Engineer: The target is a DUF3850 domain-containing protein from Cytophagales.

Target sequence: MTYQYTAPHASVVLPTPSTHELKVWPACFAAVETGAKPFDVRENDRHFSVGDVLLMREYEPESEQYSGRTTTRWISYILNGGAFGVAAGWCILGFSELPPLPPGINDTRLW

Starting nanobody, numbered sequentially: QVQLVESGGGMVQPGGSLRLSCAASGFTFDIYVDSWVRRAPGKGPEWVSTIRSSGSPIYYADSVKGRFTISRDNAKNTLYLQMNSLKPEDTALYYCARFSLSISSLSGSYHWGQGTQVTVSS

Computed backbone of the complex, before any changes:
């Protein structure tokens, strides 16, 4: 999927990158919420791309239930496995608490 | 269809205050992350502040901390930016931006309004 650029004066819905739902254990979820854990280490079992959305859902493994707590992050960096001690088939997802700037806001033709 | 409409901009002297509003309509999503972004003449866009639909956490750019306050009124579906102690450097076109996400479909969208002009000069 490619983004279509549109002037800010037009009412156009721009597609966002993919959203990935992730189970996150309570201790990791708490660390993500505080900002202490701005990354996730995970098997690369889907097509992750920079700019994709992570919907993190707190999941208690003992009860096998979601708590109902969620948080949202945006992938800002991906280290693919096969180097630096990260196994092939795995990746490290670096992510941000802030959404990216709106598409098209950089176009000086609109000023 | 979805819409964001900014209002409340104008001309003020340094040290003055303004309150910007962003009225949202037509949104039927589960999660919203709302931001104010500004663009000064001849400069690139600058992120100002972000608030999540739950009301927290709230984030501010260092350049506005202590002077600007972002808030939401969920009953009115409206985002606000209270701007105090305004400086000439705050002169810009201010946009509200909304990232929206549906949990059931894992689909999201990103929208912004047409902006409202803030001019701070003597």
């Amino acid at each position: 999927m490619t983004y279509q650029y549109t002037a800010p004066h037009a009412s156009v819905v721009l597609p966002t990158p993919s959203t990935h739902e992730l189970k996150v254990w309570p201790a990791c979820f708490a660390a993500v919420e505080t900002g202490a854990k701005p990354f996730d280490v995970r098997e690369n079992d889907r097509h992750f791309s920079v700019g994709d959305v992570l919907l993190m859902r707190e999941y208690e493994p003992e009860s096998e239930q979601y708590s109902g707590r969620t948080t949202t992050r945006w992938i800002s960096y991906i280290l693919n496995g096969g180097a630096f001690g990260v196994a092939a088939g795995w990746c490290i997802l670096g992510f941000s608490e802030l959404p990216p700037l709106p598409p098209g806001i950089n176009d000086t033709r609109l000023w | 269809q979805v819409q964001l409409v900014e209002s409340g901009g104008g001309m003020v002297q340094p040290g003055g205050s303004l309150r910007l509003s962003c009225a949202a309509s037509g949104f039927t999503f589960d999660i919203y992350v709302d931001s104010w972004v500004r663009r000064a003449p001849g400069k690139g866009p600058e992120w100002v502040s972000t608030i999540r639909s739950s009301g927290s956490p709230i984030y501010y750019a260092d350049s506005v901390k202590g002077r600007f306050t972002i808030s939401r009124d969920n009953a009115k579906n409206t985002l606000y930016l209270q701007m105090n102690s305004l400086k000439p450097e705050d002169t810009a076109l201010y946009y509200c931006a909304r990232f929206s996400l549906s949990i059931s479909s894992l689909s999201g969208s990103y929208h912004w309004g047409q902006g409202t002009q803030v001019t701070v000069s003597s």

Analyst: The structures and outcomes here are computed predictions, plausible but not verified by measurement.

Engineer: Would the binder's S105G variant be preferred over the starting design for engaging the target?

Analyst: No, the start is predicted to bind better and remains our reference. S105 in CDR3 has no lasting target contact, yet with glycine the binder cannot be placed reliably. The contacts don't explain this; glycine may loosen the loop.

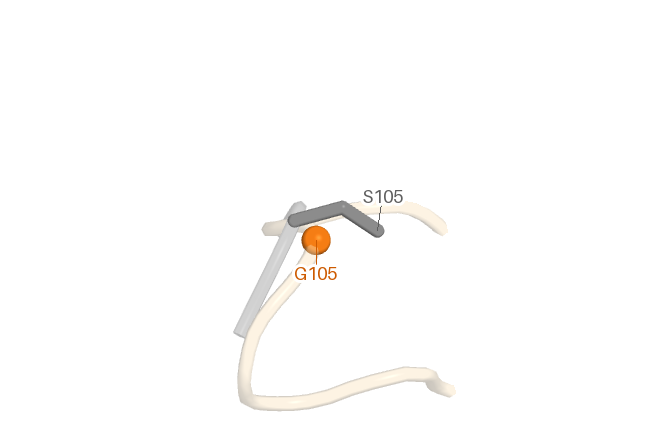
S105G is overlaid on the earlier pose, old side chain gray and new orange, with no target residue (otherwise blue) near enough to draw. The close-ups each come from a single predicted structure, whose polar contacts are dashed; some don't hold up in repeat predictions, and the text doesn't count them.

Engineer: Would A97Y be expected to raise or lower binding?

Analyst: Raise it, most likely by a lot. Alanine at this CDR3 position touches only target P102. Tyrosine lies against target P99, P100 and P102 and hydrogen-bonds to the P100 backbone. Aromatic rings stack well on prolines, which probably explains the predicted gain. This variant becomes the reference.

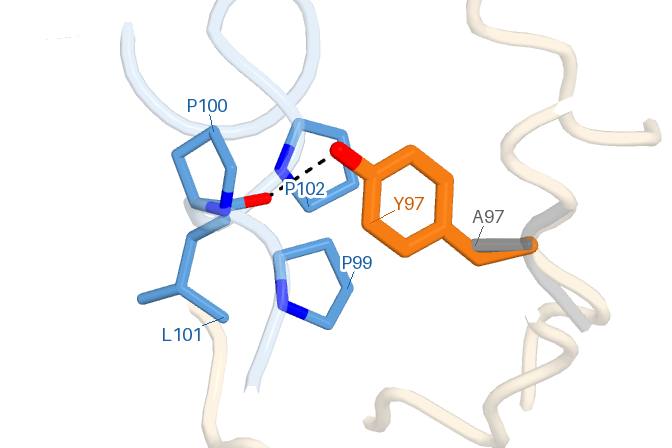
A97Y is shown with target P99, P100, L101 and P102.

Engineer: Tell me whether R52Y with Y97A affects binding.

Analyst: It seems to: predicted binding weakens greatly. In CDR2, Y52 keeps arginine's hydrogen bond to the target E97 backbone but loses those to T72. A97 gives up the target's proline patch, only grazing P102, and the pose shifts. The pair doesn't separate each swap's share.

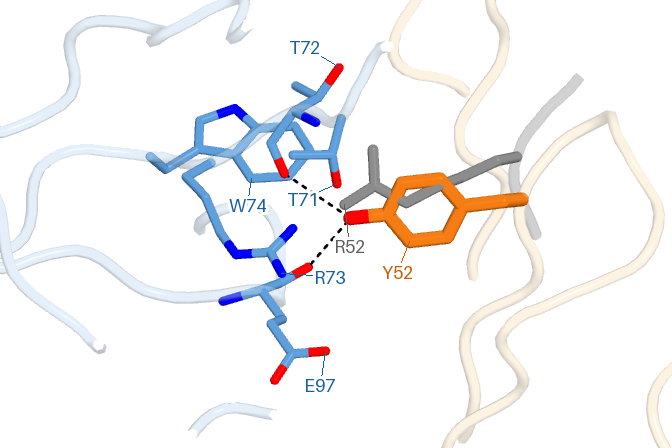
R52Y is shown with target T72, R73, W74 and E97.

Engineer: How's binding affected by G108Y?

Analyst: Very negatively, in the prediction. This CDR3 glycine's backbone hydrogen-bonds to target T16. Tyrosine instead bonds to the target P15 backbone and rests on P17. The binder moves, and its framework residues V37 and R39 lose target L101 and W111 respectively, so accommodating this ring may cost packing elsewhere.

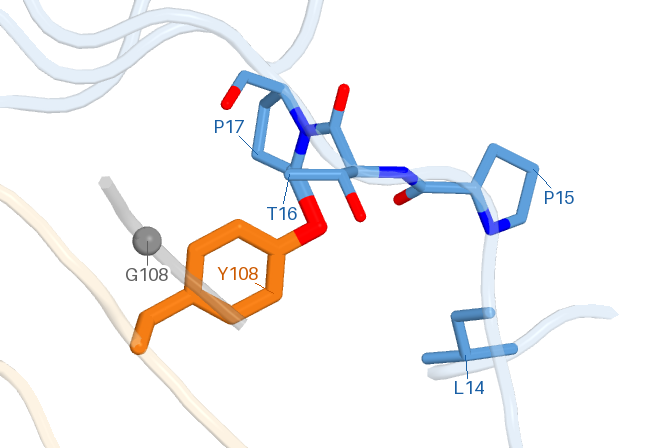
G108Y is shown with target L14, P15, T16 and P17.

Engineer: State whether V33F is favourable or unfavourable for binding.

Analyst: Strongly unfavourable, as modelled. V33 in CDR1 sits against target W74, and phenylalanine extends to L98 and P99 too. But the pose shifts, and the binder's framework loses packing against target L101, N106 and W111. The larger side chain may lever the binder out of position.

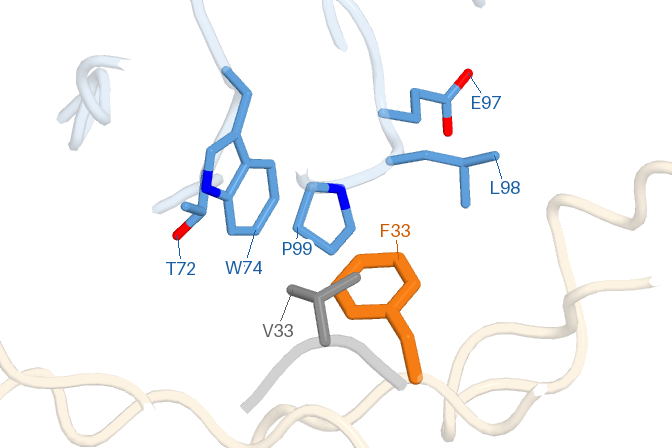
V33F is shown with target W74, L98 and P99.

Engineer: L106F: keep or toss, binding-wise?

Analyst: Toss; predicted binding is far worse. L106 in CDR3 lies against target T19 and E21, with its backbone hydrogen-bonded to T19. Phenylalanine retains only the T19 packing, and the same framework contacts slip. A rigid ring seems a poor fit against this strand.

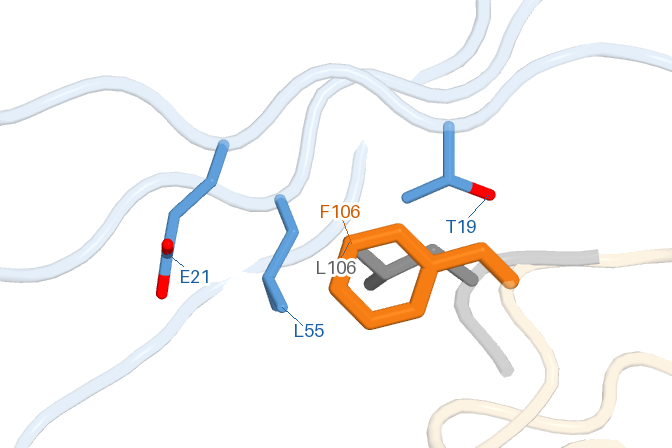
L106F is shown with target T19, E21 and L55.

Engineer: Would the binder's L101V variant be preferred over the reference?

Analyst: No, the reference is expected to bind far better. This CDR3 leucine touches target T19 and L55, while the valine variant has no dependable bound arrangement. Valine is shorter and branches nearer the backbone, so it may not reach those strands.

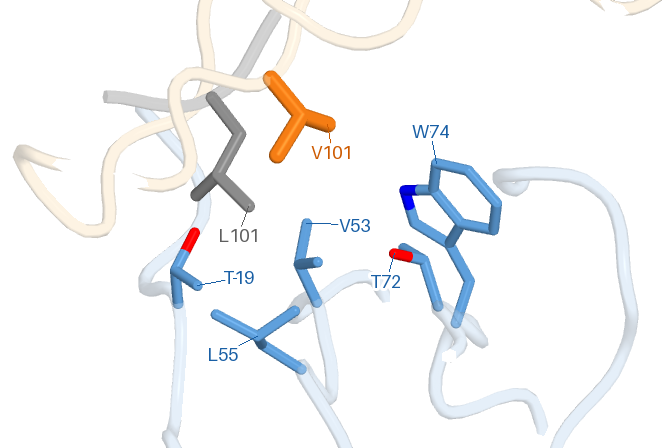
Binder L101V is shown with target T19, V53 and L55.

Engineer: Is Y110N predicted to raise or lower binding?

Analyst: Lower it sharply, by prediction. Y110 in CDR3 contacts target L14 and P100 and hydrogen-bonds to W74. With asparagine, the binder's placement becomes uncertain. A short amide probably replaces neither the ring's surface nor its reach.

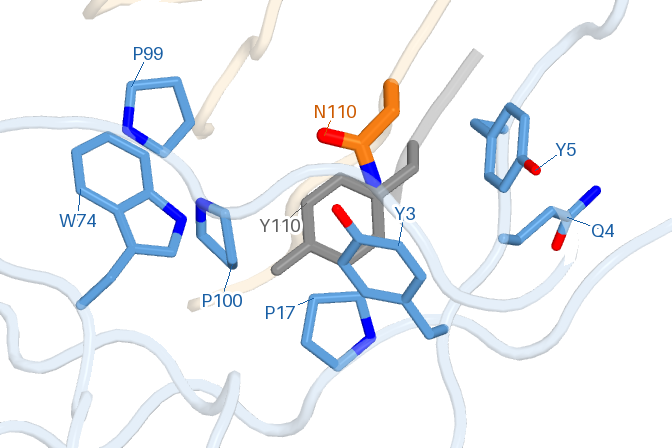
Y110N is shown with target P17, W74, P99 and P100.

Engineer: Does Y110F affect binding?

Analyst: It seems to: computed binding falls steeply. Phenylalanine keeps target L14 and P100 and adds P17, but has no hydroxyl to bond with W74. The pose shifts and framework packing is lost, suggesting that this bond helps seat the binder.

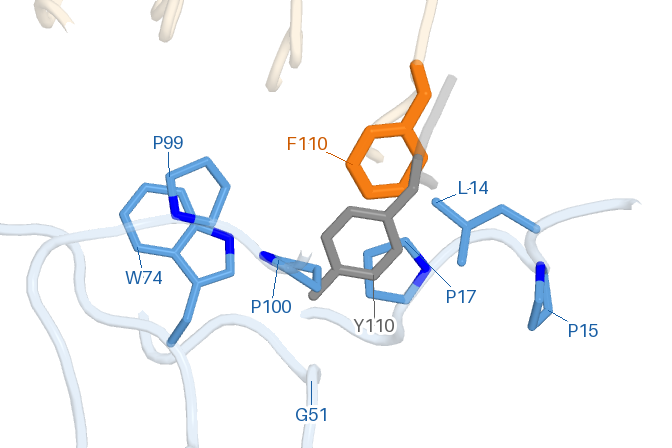
Y110F is shown with target L14, P17, W74 and P100.

Engineer: How's binding affected by I31S with L106Q?

Analyst: It isn't, really, in the prediction, so the reference stays. In CDR1, serine loses isoleucine's contact with target T72. Q106 gives up target T19 but stays against E21 and hydrogen-bonds to it, in a shifted pose. That new bond may offset the losses, though neither swap is isolated.

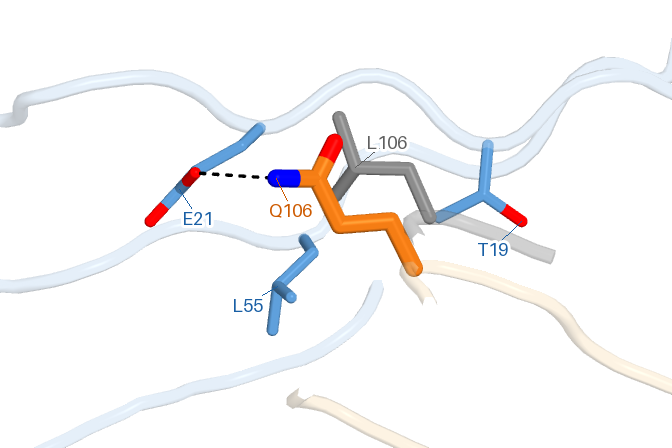
L106Q is shown with target T19, E21 and L55.

Engineer: Is R52Y with G108H favourable or unfavourable?

Analyst: Favourable, as modelled. Y52 bonds to the backbones of target T72 and E97, as arginine does, without putting a positive charge near target R73. H108 trades glycine's bond to target T16 for one to T19, and nestles against P17, S18 and V53. Less repulsion, added packing or both could account for the gain. Both swaps join Y97 in the new reference.

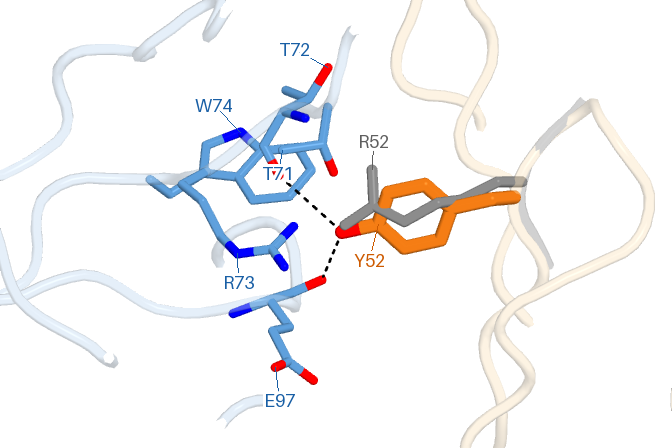
R52Y is shown with target T72, R73, W74 and E97.

Engineer: V33I with T50I: keep or toss?

Analyst: Toss; predicted binding worsens. I33 keeps valine's contact with target W74 and adds T72, while I50 in CDR2 touches target L98 just as threonine does. The contacts don't explain the decline or show which swap causes it.

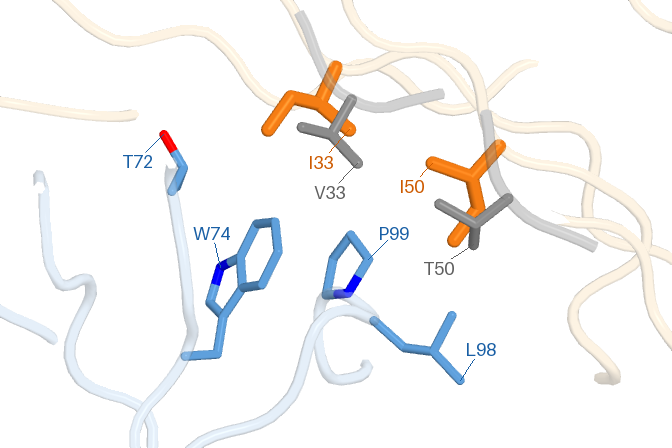
V33I and T50I are shown with target T72, W74, L98 and P99.

Engineer: Would S56T with Y97A be preferred over the reference?

Analyst: No, the reference is predicted to bind better. Position 56 in CDR2 has no persistent target contact either way. A97 loses tyrosine's proline packing and its bond to target P100. The binder's Y110 takes up that bond but releases target W74. The contacts point toward Y97A, although this pair alone can't establish that.

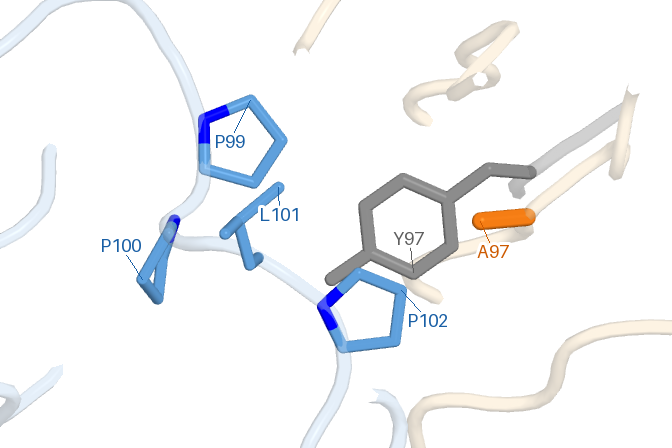
Y97A is shown with target P99, P100, L101 and P102.

Engineer: On the current reference, would Y110F be expected to raise or lower binding?

Analyst: Lower it, most likely. The ring still meets target P100, but the hydrogen bond to W74 disappears. No other contacts change, which makes this cleaner evidence for the hydroxyl's predicted value.

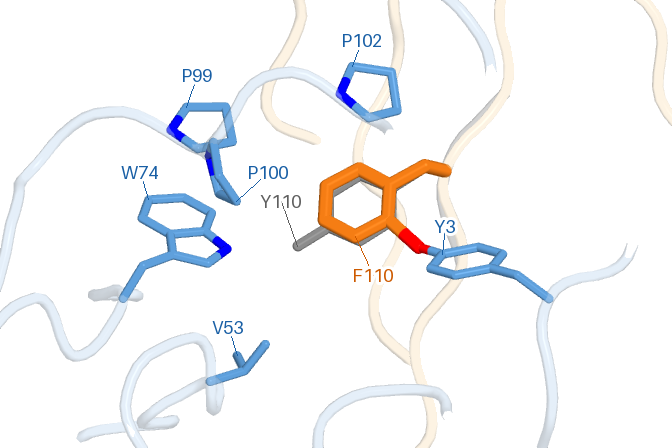
Y110F is shown with target W74, P99, P100 and P102.

Engineer: Tell me whether I103V affects binding.

Analyst: It doesn't appear to in the prediction. Both side chains at this CDR3 position rest on target L55, so isoleucine's extra carbon seems dispensable. The reference keeps I103.

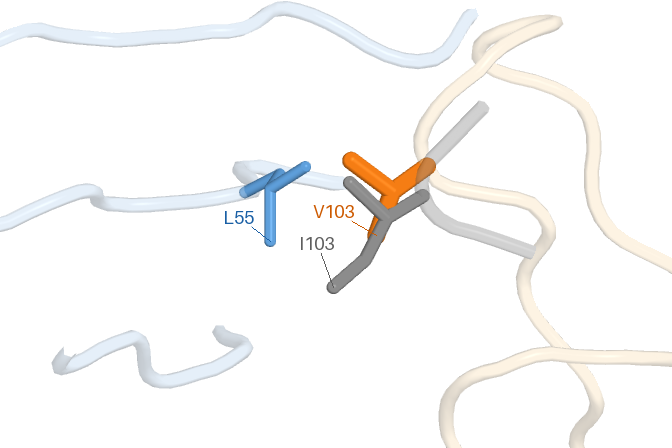
I103V is shown with target L55.

Engineer: How's binding affected by H108M with H111Y?

Analyst: Negatively, as computed. M108 retains target P17 but loses histidine's contacts with S18 and V53 and its hydrogen bond to T19. Binder position 111, in CDR3, makes no stable target contact as either histidine or tyrosine. Losing H108 is the likelier cause, but it isn't isolated.

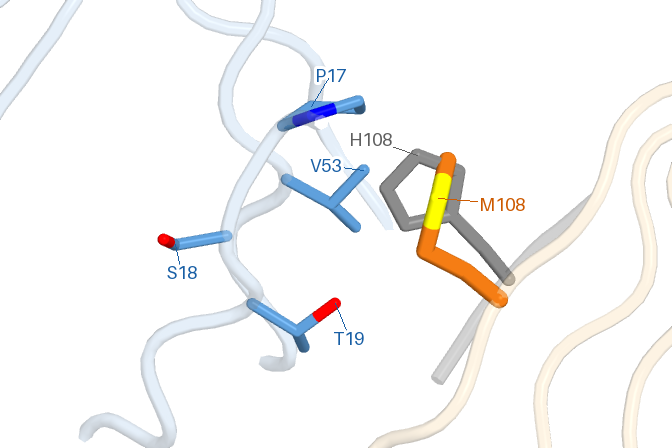
H108M is shown with target P17, S18, T19 and V53.

Engineer: State whether Y110L is favourable or unfavourable.

Analyst: Unfavourable, by prediction. Leucine touches target Y3 and P103, in place of tyrosine's packing against P100 and bond to W74. Hydrophobic bulk alone seems insufficient here, in keeping with the phenylalanine variants.

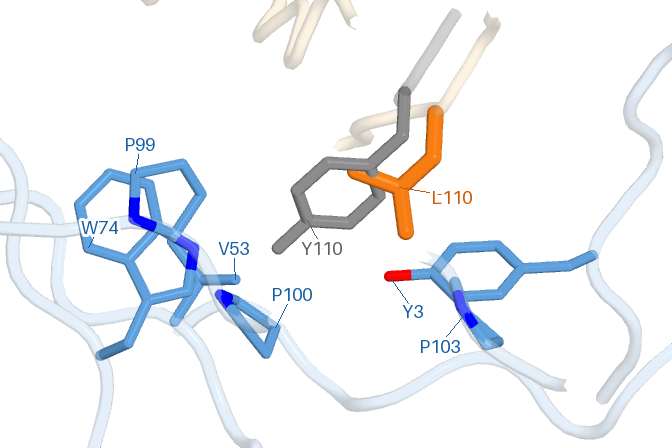
Y110L is shown with target Y3, W74, P100 and P103.

Engineer: Y97A alone: keep or toss?

Analyst: Toss; modelled binding worsens. Alanine only brushes target P102, losing the hold on P99 and P100. The binder's Y110 again switches its bond from target W74 to P100, and binder F99 loses target T72. So removing this tyrosine is costly even without S56T.

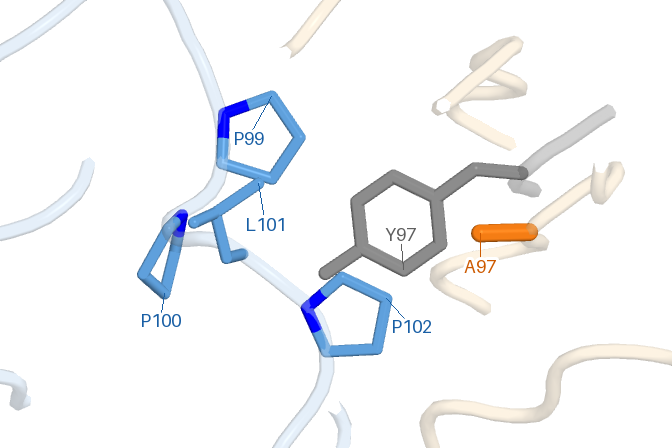
Y97A is shown with target P99, P100, L101 and P102.

Engineer: Would a binder with L101W and H111W be preferred over the reference?

Analyst: No, the reference is expected to bind far better. There, binder L101 rests on target L55 and H111 has no regular partner. With both tryptophans, no reliable pose emerges. Alongside L101V, this hints that position 101 needs leucine's size and shape, though H111W may contribute.

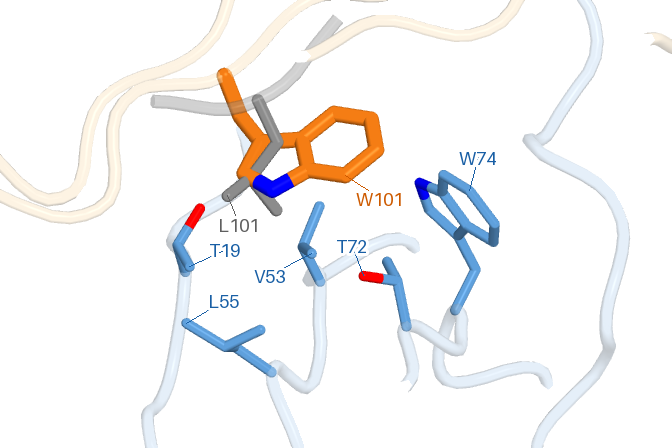
Binder L101W is shown with target T19, V53, L55 and W74.

Engineer: Which design comes out best overall?

Analyst: The one carrying R52Y, A97Y and G108H. It is predicted to bind far better than the start, with a confidently modelled interface.

Its sequence: QVQLVESGGGMVQPGGSLRLSCAASGFTFDIYVDSWVRRAPGKGPEWVSTIYSSGSPIYYADSVKGRFTISRDNAKNTLYLQMNSLKPEDTALYYCYRFSLSISSLSHSYHWGQGTQVTVSS

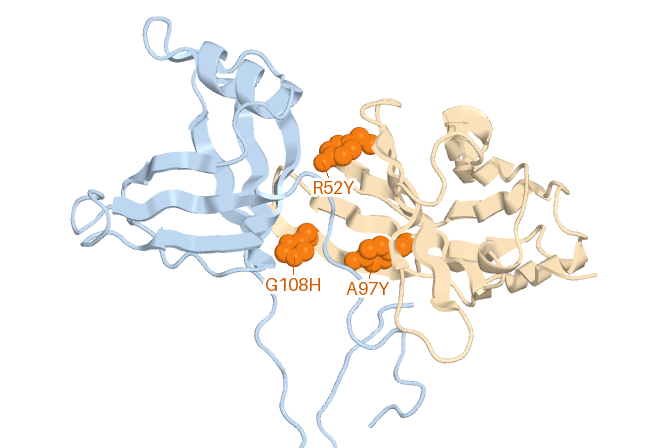
The whole final complex is shown with the target pale blue, the binder pale orange and the side chains changed by R52Y, A97Y and G108H as orange spheres.

Engineer: What does this target want from a binder?

Analyst: The predictions favor rings that both pack and hydrogen-bond. The best-supported cases are tyrosine at binder position 97, against the target's P99, P100 and P102, and tyrosine at 110, touching target P100 and bonding to W74. The predictions also favor the pairing of an uncharged tyrosine at 52, near target R73, with histidine at 108, bonding to target T19.

Against the target's strands, they favor aliphatic side chains of modest size: valine at binder 33 on target W74, leucine at 101 and isoleucine or valine at 103 on target L55, and leucine at 106 on target T19 and E21, where glutamine is tolerated alongside I31S. Binder F99 also covers these strands, while V37, R39, P45, W47, Y59 and Y95 hold the target's loop from E97 to N106, though no variant tests them.

The predictions argue against phenylalanine at binder 33 or 106, tyrosine at 108, glycine at 105, shortening the leucine at 101, and giving up the tyrosine at 97 or 110. Extra local contact seems a poor trade when it pulls the framework away from that target loop.